The target is the molybdopterin synthase sulfur carrier subunit from Rhabditina.

Target sequence: MATPVEIRVRFFGKARELMACEETRATIPNTMSYQELKNLIFHELYIDLESIESACILAVDHTYLSDHSTVSLRPYSEVAIIPPLSGG

Starting minibinder sequence: MSEEELERAIRIVRRYAKLLVDIQRHHPQYSKEDVKEILKEIIKDEGIPEGEREKLLKELMEEIKEEMKQ

Modelled complex:
Amino acid sequence: MATPVEIRVRFFGKARELMACEETRATIPNTMSYQELKNLIFHELYIDLESIESACILAVDHTYLSDHSTVSLRPYSEVAIIPPLSGG
Amino acid sequence: MSEEELERAIRIVRRYAKLLVDIQRHHPQYSKEDVKEILKEIIKDEGIPEGEREKLLKELMEEIKEEMKQ
């Protein structure tokens, strides 16, 4: 049974505009795959961001996450949602 | 802001700068300009005094420019 933890979710750029805030709190399982975290963020917790999901990169505690990593979260972990500011 | 608060804010900004380099290296569609613009947002969010923002941004971009992909 996964242990829920309260984390801080920070939004930047377009994600901040869509959410109309810089930060929220969420309670989520403390261990999951990177893809499971993306599902929680974009399809359960913050569905207003679904339109930019493919452009966003998630980071945990200022650390880049590979697609194959297991995400480990602690109380006070920071999850950053970083979209590109330009389409290129 | 106190000297301790400023030092803490700069440490957080530097951690984000390293993160943005990692993102850019793994996702080259993020341009160097995107890194700079997000970093500007972070510098403001962490409360760096307005008069120090441009200097810090320039220093950070100079430090990380060779680590990013062309």
């Amino acid at each position: 049974m996964a242990t829920p933890v309260e984390i801080r979710v920070r939004f930047f750029g377009k994600a901040r505009e869509l959410m109309a805030c810089e930060e929220t709190r969420a309670t989520i399982p403390n261990t999951m795959s990177y893809q499971e975290l993306k599902n929680l963020i974009f399809h359960e917790l913050y569905i207003d961001l679904e339109s930019i999901e493919s452009a966003c990169i998630l980071a945990v505690d200022h650390t880049y996450l590979s697609d194959h990593s297991t995400v480990s979260l602690r109380p006070y972990s920071e999850v950053a949602i970083i979209p590109p500011l330009s389409g290129g | 802001m106190s000297e301790e608060e400023l030092e803490r804010a700069i440490r957080i900004v530097r951690r984000y700068a390293k993160l943005l380099v990692d993102i850019q290296r793994h996702h080259p569609q993020y341009s160097k300009e995107d890194v700079k613009e997000i970093l500007k947002e972070i510098i403001k969010d962490e409360g760096i005094p307005e008069g120090e923002r441009e200097k810090l941004l320039k220093e950070l971009m100079e430090e990380i420019k060779e680590e990013m992909k062309q």

All structures and binding outcomes here are predictions from modelled complexes, not measurements.

## Mutant 1

Do Asp22 to Glu, Glu41 to Ile and Asp45 to Pro impair the starting binder?

Yes, predicted binding is impaired, so the starting design remains the reference. In helix 1, position 22 still meets target Tyr64. In helix 2, Ile41 trades a hydrogen bond to the target's Gly13 backbone and contact with Arg16 for packing against Phe12. Pro45 loses the salt bridges to target Arg10 and Arg16, a likely cost, and may also distort the helix.

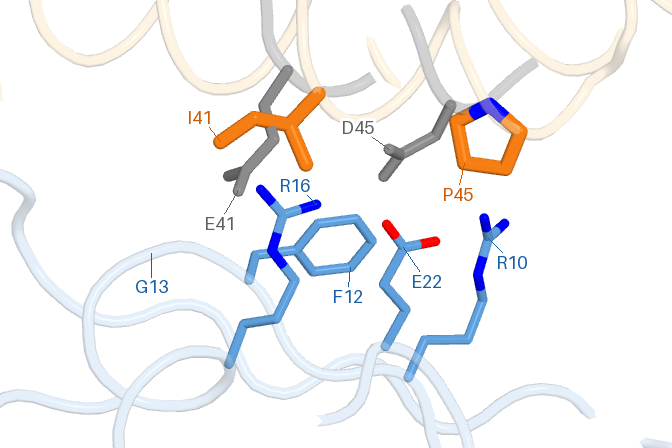
Glu41 to Ile and Asp45 to Pro, with old side chains gray, new ones orange, and target Arg10, Phe12, Gly13, Arg16 and Glu22 blue. Each close-up shows one of several predicted models, with close polar atoms joined by dashes; the text goes by what most predictions agree on, which may be fewer bonds.

## Mutant 2

Would skipping Arg15 to Gln, Ile23 to Asn and Glu41 to Gln mean missing a better binder?

No, predicted binding declines sharply. In helix 1, Gln15 loses the hydrogen bond to target His62. Asn23 bonds to the target's Ala55 backbone but leaves Tyr64 and Ile82, suggesting that a polar amide suits this hydrophobic patch poorly. Gln41 preserves the glutamate's contacts.

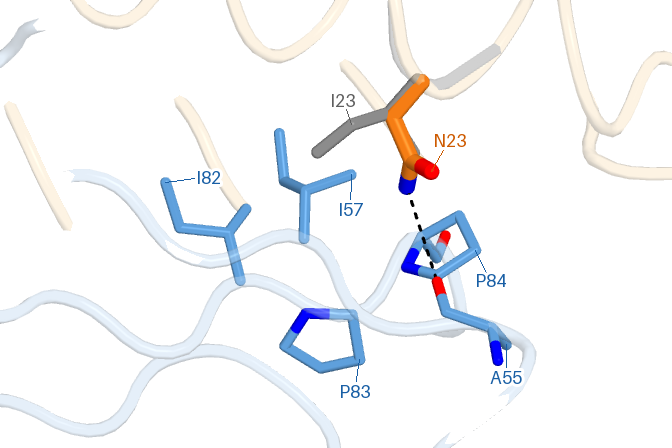
Ile23 to Asn near target Ala55, Ile57 and Ile82, with the old binder overlaid on the new pose.

## Mutant 3

What effect does Gln29 to Glu have on binding?

The predicted effect is neutral, and the reference stays. Neither side chain at this binder loop position makes steady contact with the target. Binder Leu20 slips away from target Ile82 at no apparent cost.

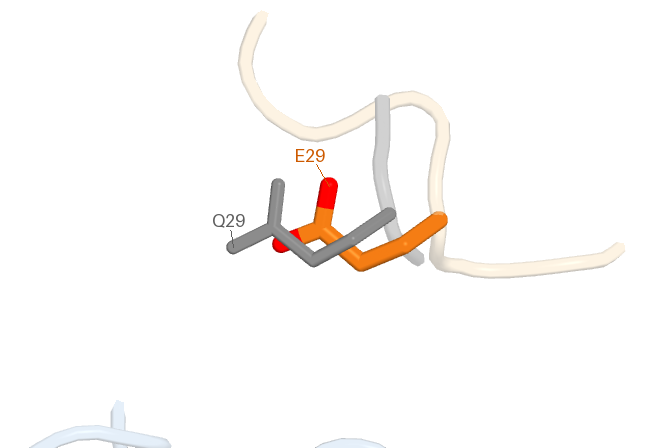
Gln29 to Glu, with no target residue near enough to show.

## Mutant 4

Can a mutant with Asp22 to Val, His26 to Lys and Gln29 to Glu out-bind the reference?

Yes, it is predicted to, and it becomes the reference. Val22 and Lys26 in helix 1 lie against target Tyr64, as their predecessors do, while Glu29 grazes target Pro84. Binder Tyr16 gains packing with target Glu78 and Ala80, though Ile23 loses target Ile82. Valine may suit an aromatic neighbour better than a charged aspartate does, but its contribution is not isolated.

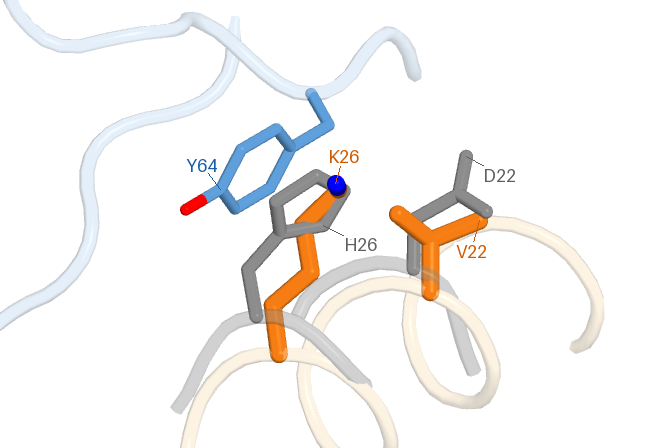
Asp22 to Val and His26 to Lys beside target Tyr64.

## Mutant 5

With Leu19 to Ile, Glu37 to Phe and Glu46 to Tyr, would the binder be stronger or weaker?

Much weaker, by prediction. In helix 1, Ile19 keeps target His62 and Thr63 but loses Ala59 and Tyr64, perhaps because it branches closer to the backbone than leucine. In helix 2, Phe37 leaves target Leu85. Tyr46 hydrogen-bonds to target Glu78 but, being uncharged, cannot keep the salt bridge to target Arg10.

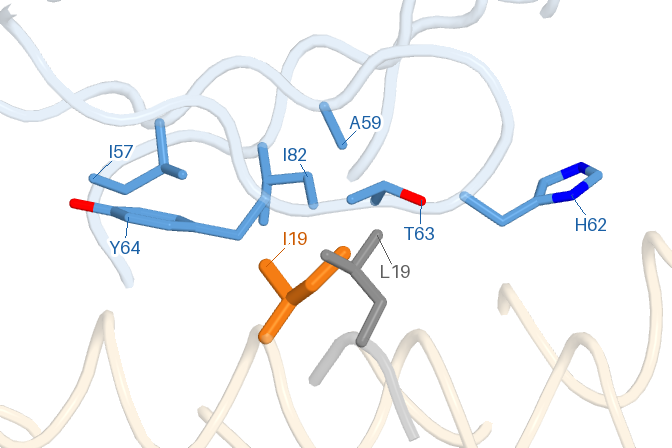
Leu19 to Ile among target residues including Ala59, His62, Thr63 and Tyr64.

## Mutant 6

Does Glu41 to Tyr impair binding?

Yes, modelled binding is impaired. The binder's glutamate hydrogen-bonds to the target's Gly13 backbone and rests against Arg16, whereas tyrosine only brushes these and target Phe12 and Leu85. The bulky ring seems a poor substitute for that polar contact, even though binder Tyr16 gains a hydrogen bond to target Arg10.

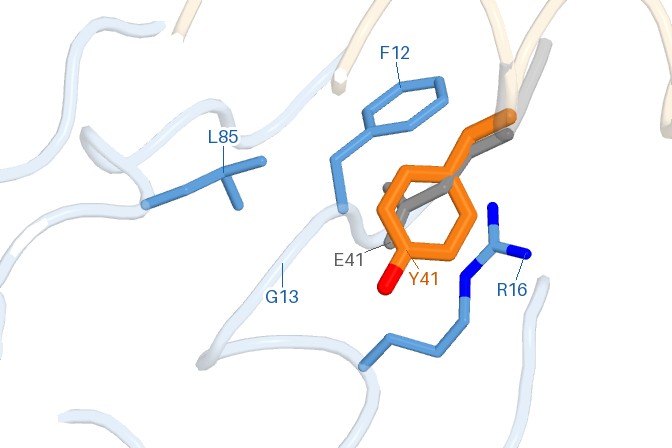
Glu41 to Tyr with target Phe12, Gly13, Arg16 and Leu85.

## Mutant 7

Would passing over Tyr30 to Asn, Ser31 to Thr and Asp34 to Asn mean overlooking a better binder?

No, computed binding declines. From the binder's loop, Tyr30 hydrogen-bonds to the target backbone at Ala55 and Ile82 and nestles among Ile57, Ile82, Pro83 and Pro84. The smaller Asn30 reaches only Pro84, plausibly the main loss. Thr31 skims target Leu85, and Asn34 in helix 2 loses the hydrogen bond to that residue's backbone.

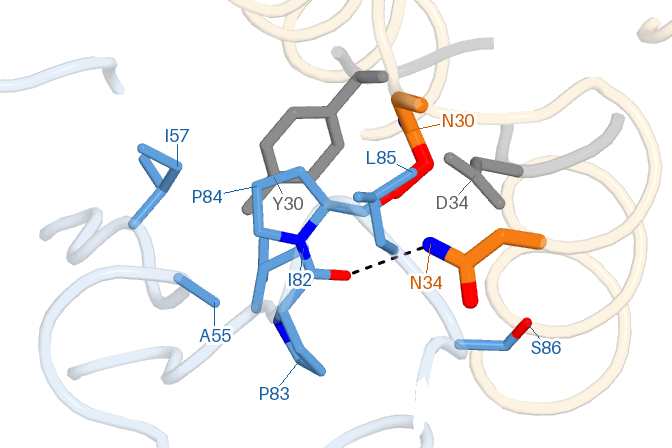
Tyr30 to Asn and Asp34 to Asn with target Ala55, Ile57 and Ile82 through Ser86.

## Mutant 8

How do Tyr16 to Leu, Asp34 to His and Glu37 to Pro affect binding?

Unfavourably: predicted binding suffers. Tyr16 in helix 1 spans target Phe12, His62, Glu78 and Ala80 and hydrogen-bonds to Glu78. Leucine, lacking the ring and hydroxyl, retains only His62. His34 keeps the bond to the target's Leu85 backbone, but Pro37 loses touch with the target and may bend helix 2.

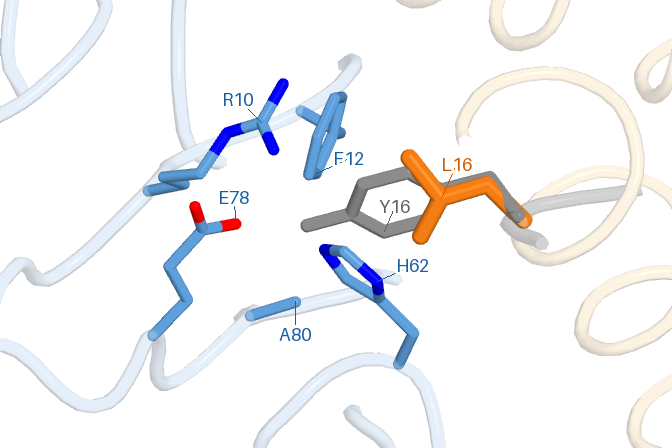
Tyr16 to Leu with target Arg10, Phe12, His62, Glu78 and Ala80.

## Mutant 9

Can the combination of Leu19 to Tyr, Tyr30 to Lys and Glu41 to Gln out-bind the reference?

No, it is predicted to fall far short. The binder cannot be placed reliably on the target, so its new contacts are unknown. Tyrosine may be too large for leucine's site between target Ala59 and Tyr64, and lysine is unlikely to reproduce the ring packing of binder Tyr30.

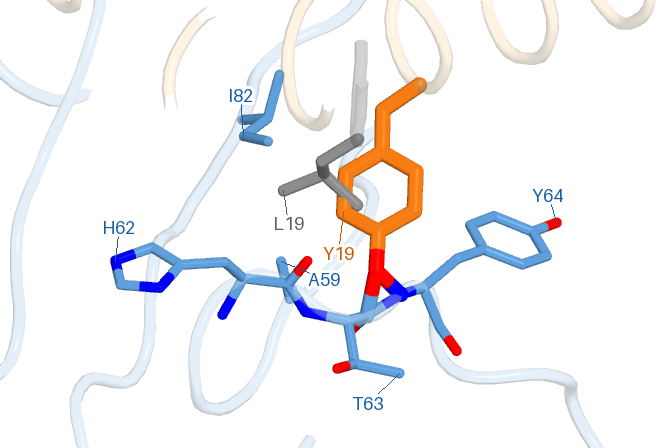
Leu19 to Tyr with target Ala59, His62, Thr63, Tyr64 and Ile82.

## Mutant 10

Would Glu50 to Arg make a stronger or weaker binder?

Neither: predicted binding is comparable, and the reference is unchanged. Position 50 in helix 3 has no steady target contact before or after, which probably explains why reversing its charge matters little.

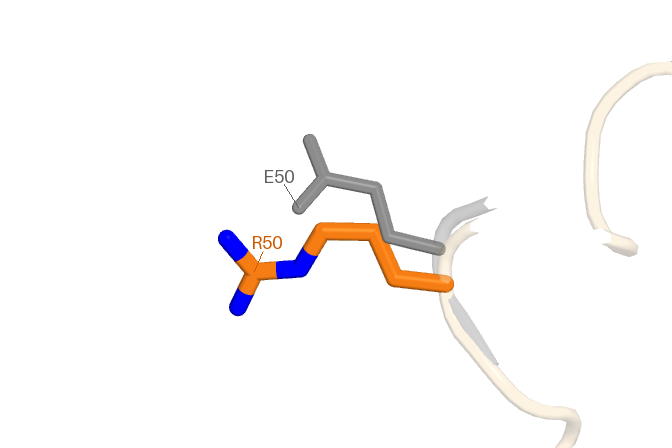
Glu50 to Arg, with no target residue close enough to draw.

## Mutant 11

Do Tyr16 to Lys, Asp45 to Leu and Glu46 to Tyr impair binding?

Yes, predicted binding is severely impaired, and the modelled placement is too uncertain to give contacts. The mutations remove both binder carboxylates that pair with target Arg10, one of which also pairs with Arg16. They also put a positive charge in place of the nearby Tyr16 ring, so a poor match to this basic patch is a reasonable inference.

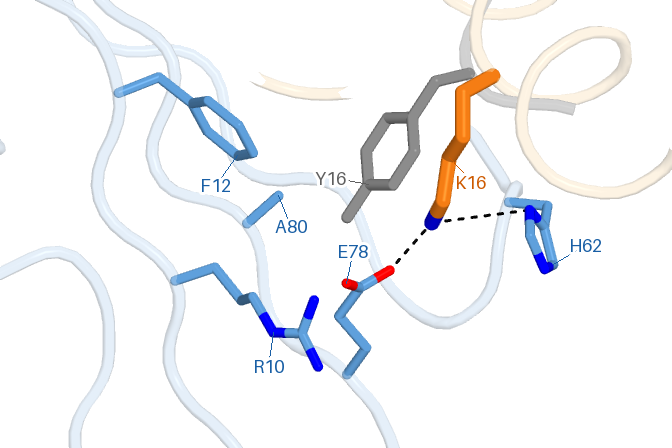
Tyr16 to Lys with target Arg10, Phe12, His62, Glu78 and Ala80.

## Mutant 12

Would leaving out Ile42 to Val mean missing a better binder?

Yes, this mutant is predicted to bind better and becomes the reference. Valine is one carbon smaller and still meets target Phe12 from helix 2. Binder Glu41 now also reaches Phe12, and binder Ile23 regains target Ile82. The smaller side chain may let the surrounding interface settle closer.

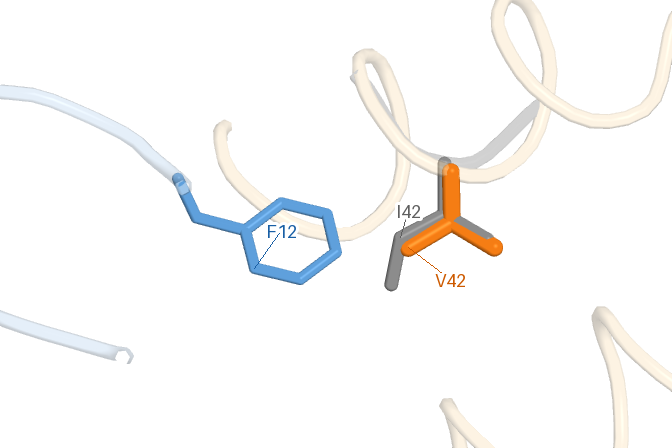
Ile42 to Val beside target Phe12.

## Mutant 13

What does Glu52 to Lys do to binding?

Predicted binding is essentially unaltered, and the mutation is not carried forward. Neither residue at this helix 3 position engages the target steadily, so the charge reversal appears to have little to act on.

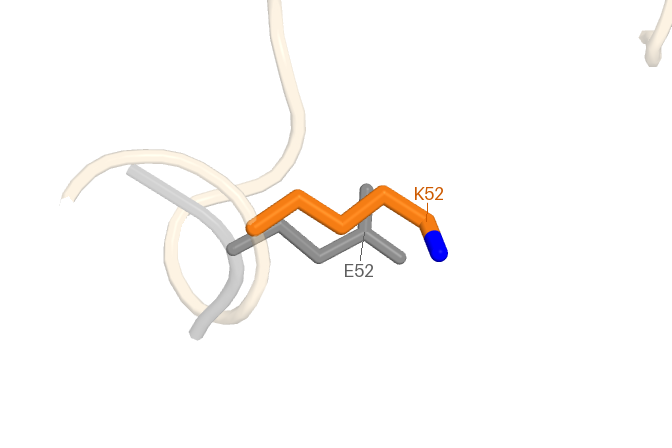
Glu52 to Lys, with no target residue within drawing range.

## Mutant 14

Can a mutant carrying Arg15 to Leu, Leu19 to Ile and Asp45 to Ala out-bind the reference?

No, its computed binding falls far short. Leu15 maintains contact with target His62, but Ile19 again loses target Tyr64, and Ala45 cannot form salt bridges with target Arg10 and Arg16. A new salt bridge from binder Glu41 to Arg16 apparently does not make up for these losses.

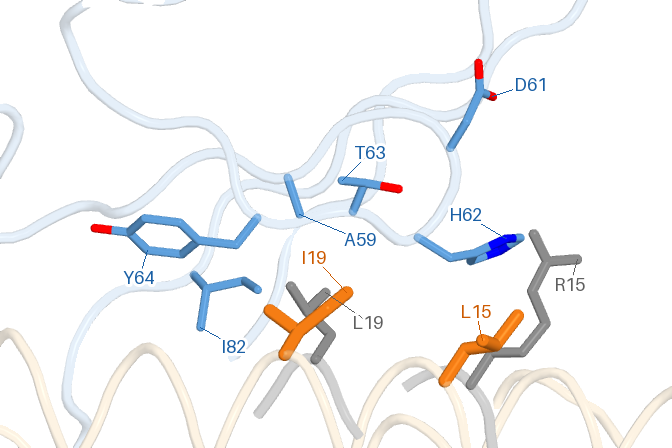
Leu19 to Ile and Arg15 to Leu near target Ala59, His62, Thr63 and Tyr64.

## Mutant 15

Would Leu19 to Ile, Ile23 to Val and Asp34 to Asn leave the binder stronger or weaker?

Far weaker, according to the prediction. Ile19 loses target Tyr64 and the shorter Val23 loses target Ile82, while Asn34 adds a hydrogen bond to the target's Pro83 backbone. Thinner packing along helix 1 is the likely cause. Each mutant with Ile19 fares much worse, though always with other mutations alongside.

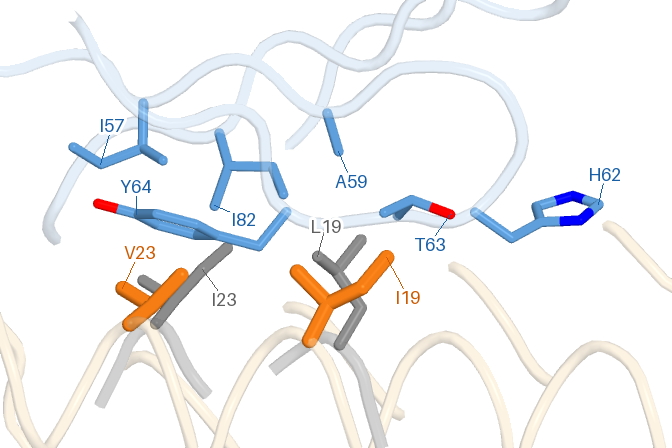
Leu19 to Ile and Ile23 to Val with target Ile57, Ala59, His62, Thr63, Tyr64 and Ile82.

## Mutant 16

Do Arg11 to Glu, Asp34 to Thr and Glu50 to Arg impair binding?

No, they improve predicted binding, and all three enter the reference. Like the aspartate, Thr34 lies against target Pro84 and Leu85 and hydrogen-bonds to the Leu85 backbone. Binder positions 11, in helix 1, and 50 make no steady target contact in either form. The contacts do not explain the gain.

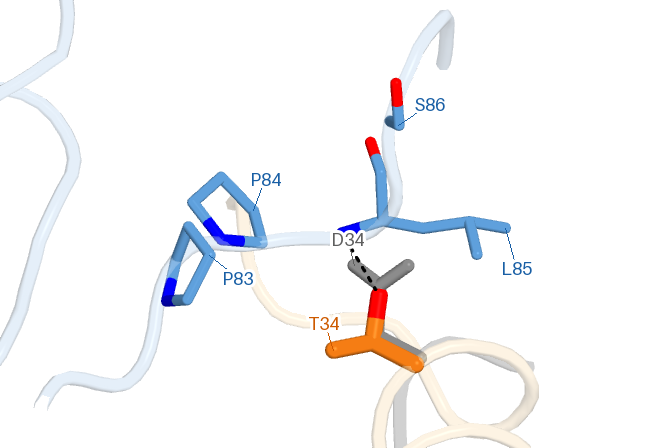
Asp34 to Thr with target Pro83, Pro84, Leu85 and Ser86.

## Mutant 17

Would omitting Leu20 to Phe mean missing a better binder?

No, binding is expected to decline, and the reference stands. Both side chains reach target Ile82 from helix 1. With phenylalanine, however, binder Tyr16 loses target Arg10 and binder Tyr30 loses a hydrogen bond to the target's Ile57 backbone. The larger ring may nudge both tyrosines out of position.

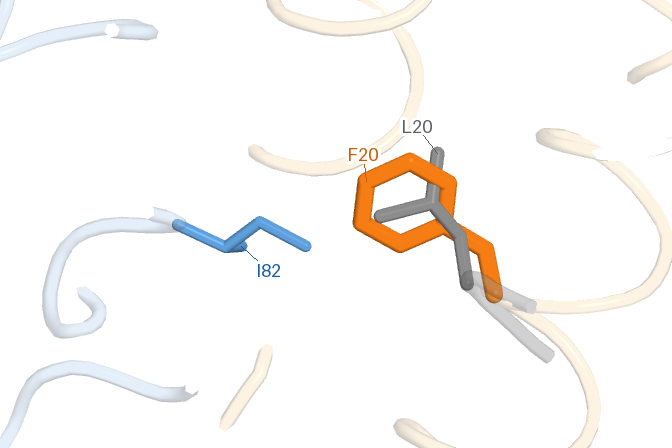
Leu20 to Phe beside target Ile82.

## The resulting design

Which design comes out best?

Mutant 16 does, with a confidently modelled interface and far better predicted binding than the start. It carries Arg11 to Glu, Asp22 to Val, His26 to Lys, Gln29 to Glu, Asp34 to Thr, Ile42 to Val and Glu50 to Arg.

Its sequence: MSEEELERAIEIVRRYAKLLVVIQRKHPEYSKETVKEILKEVIKDEGIPRGEREKLLKELMEEIKEEMKQ

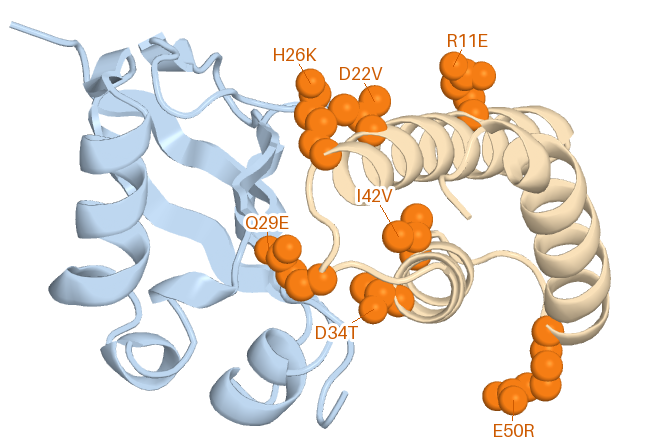
The whole final complex, with the target pale blue, the binder pale orange and side chains that differ from the start as orange spheres.

What does this target want from a binder?

The predictions favour two binder tyrosines that combine packing with hydrogen bonds: Tyr16 by target Phe12 and Glu78, and Tyr30 by target Ile57 and Ile82 through Pro84. Between them, they favour aliphatic side chains, with Leu19, Leu20, Val22 and Ile23 covering the target surface around Tyr64 and Ile82.

In helix 2, the favoured pattern is acidic Asp45 and Glu46 facing the target's Arg10 and Arg16 patch, Glu41 bonding to the target's Gly13 backbone, a compact Val42 on target Phe12, and Thr34 bonding to the target's Leu85 backbone. Single charge reversals at binder positions 50 and 52 change little.

The predictions argue against phenylalanine at binder position 20 and tyrosine at 41, each tested alone. Less certainly, since these mutations come in groups, they discourage replacing either tyrosine, reshaping Leu19, making Ile23 smaller or polar, removing the charges at 45 and 46, and putting proline in helix 2.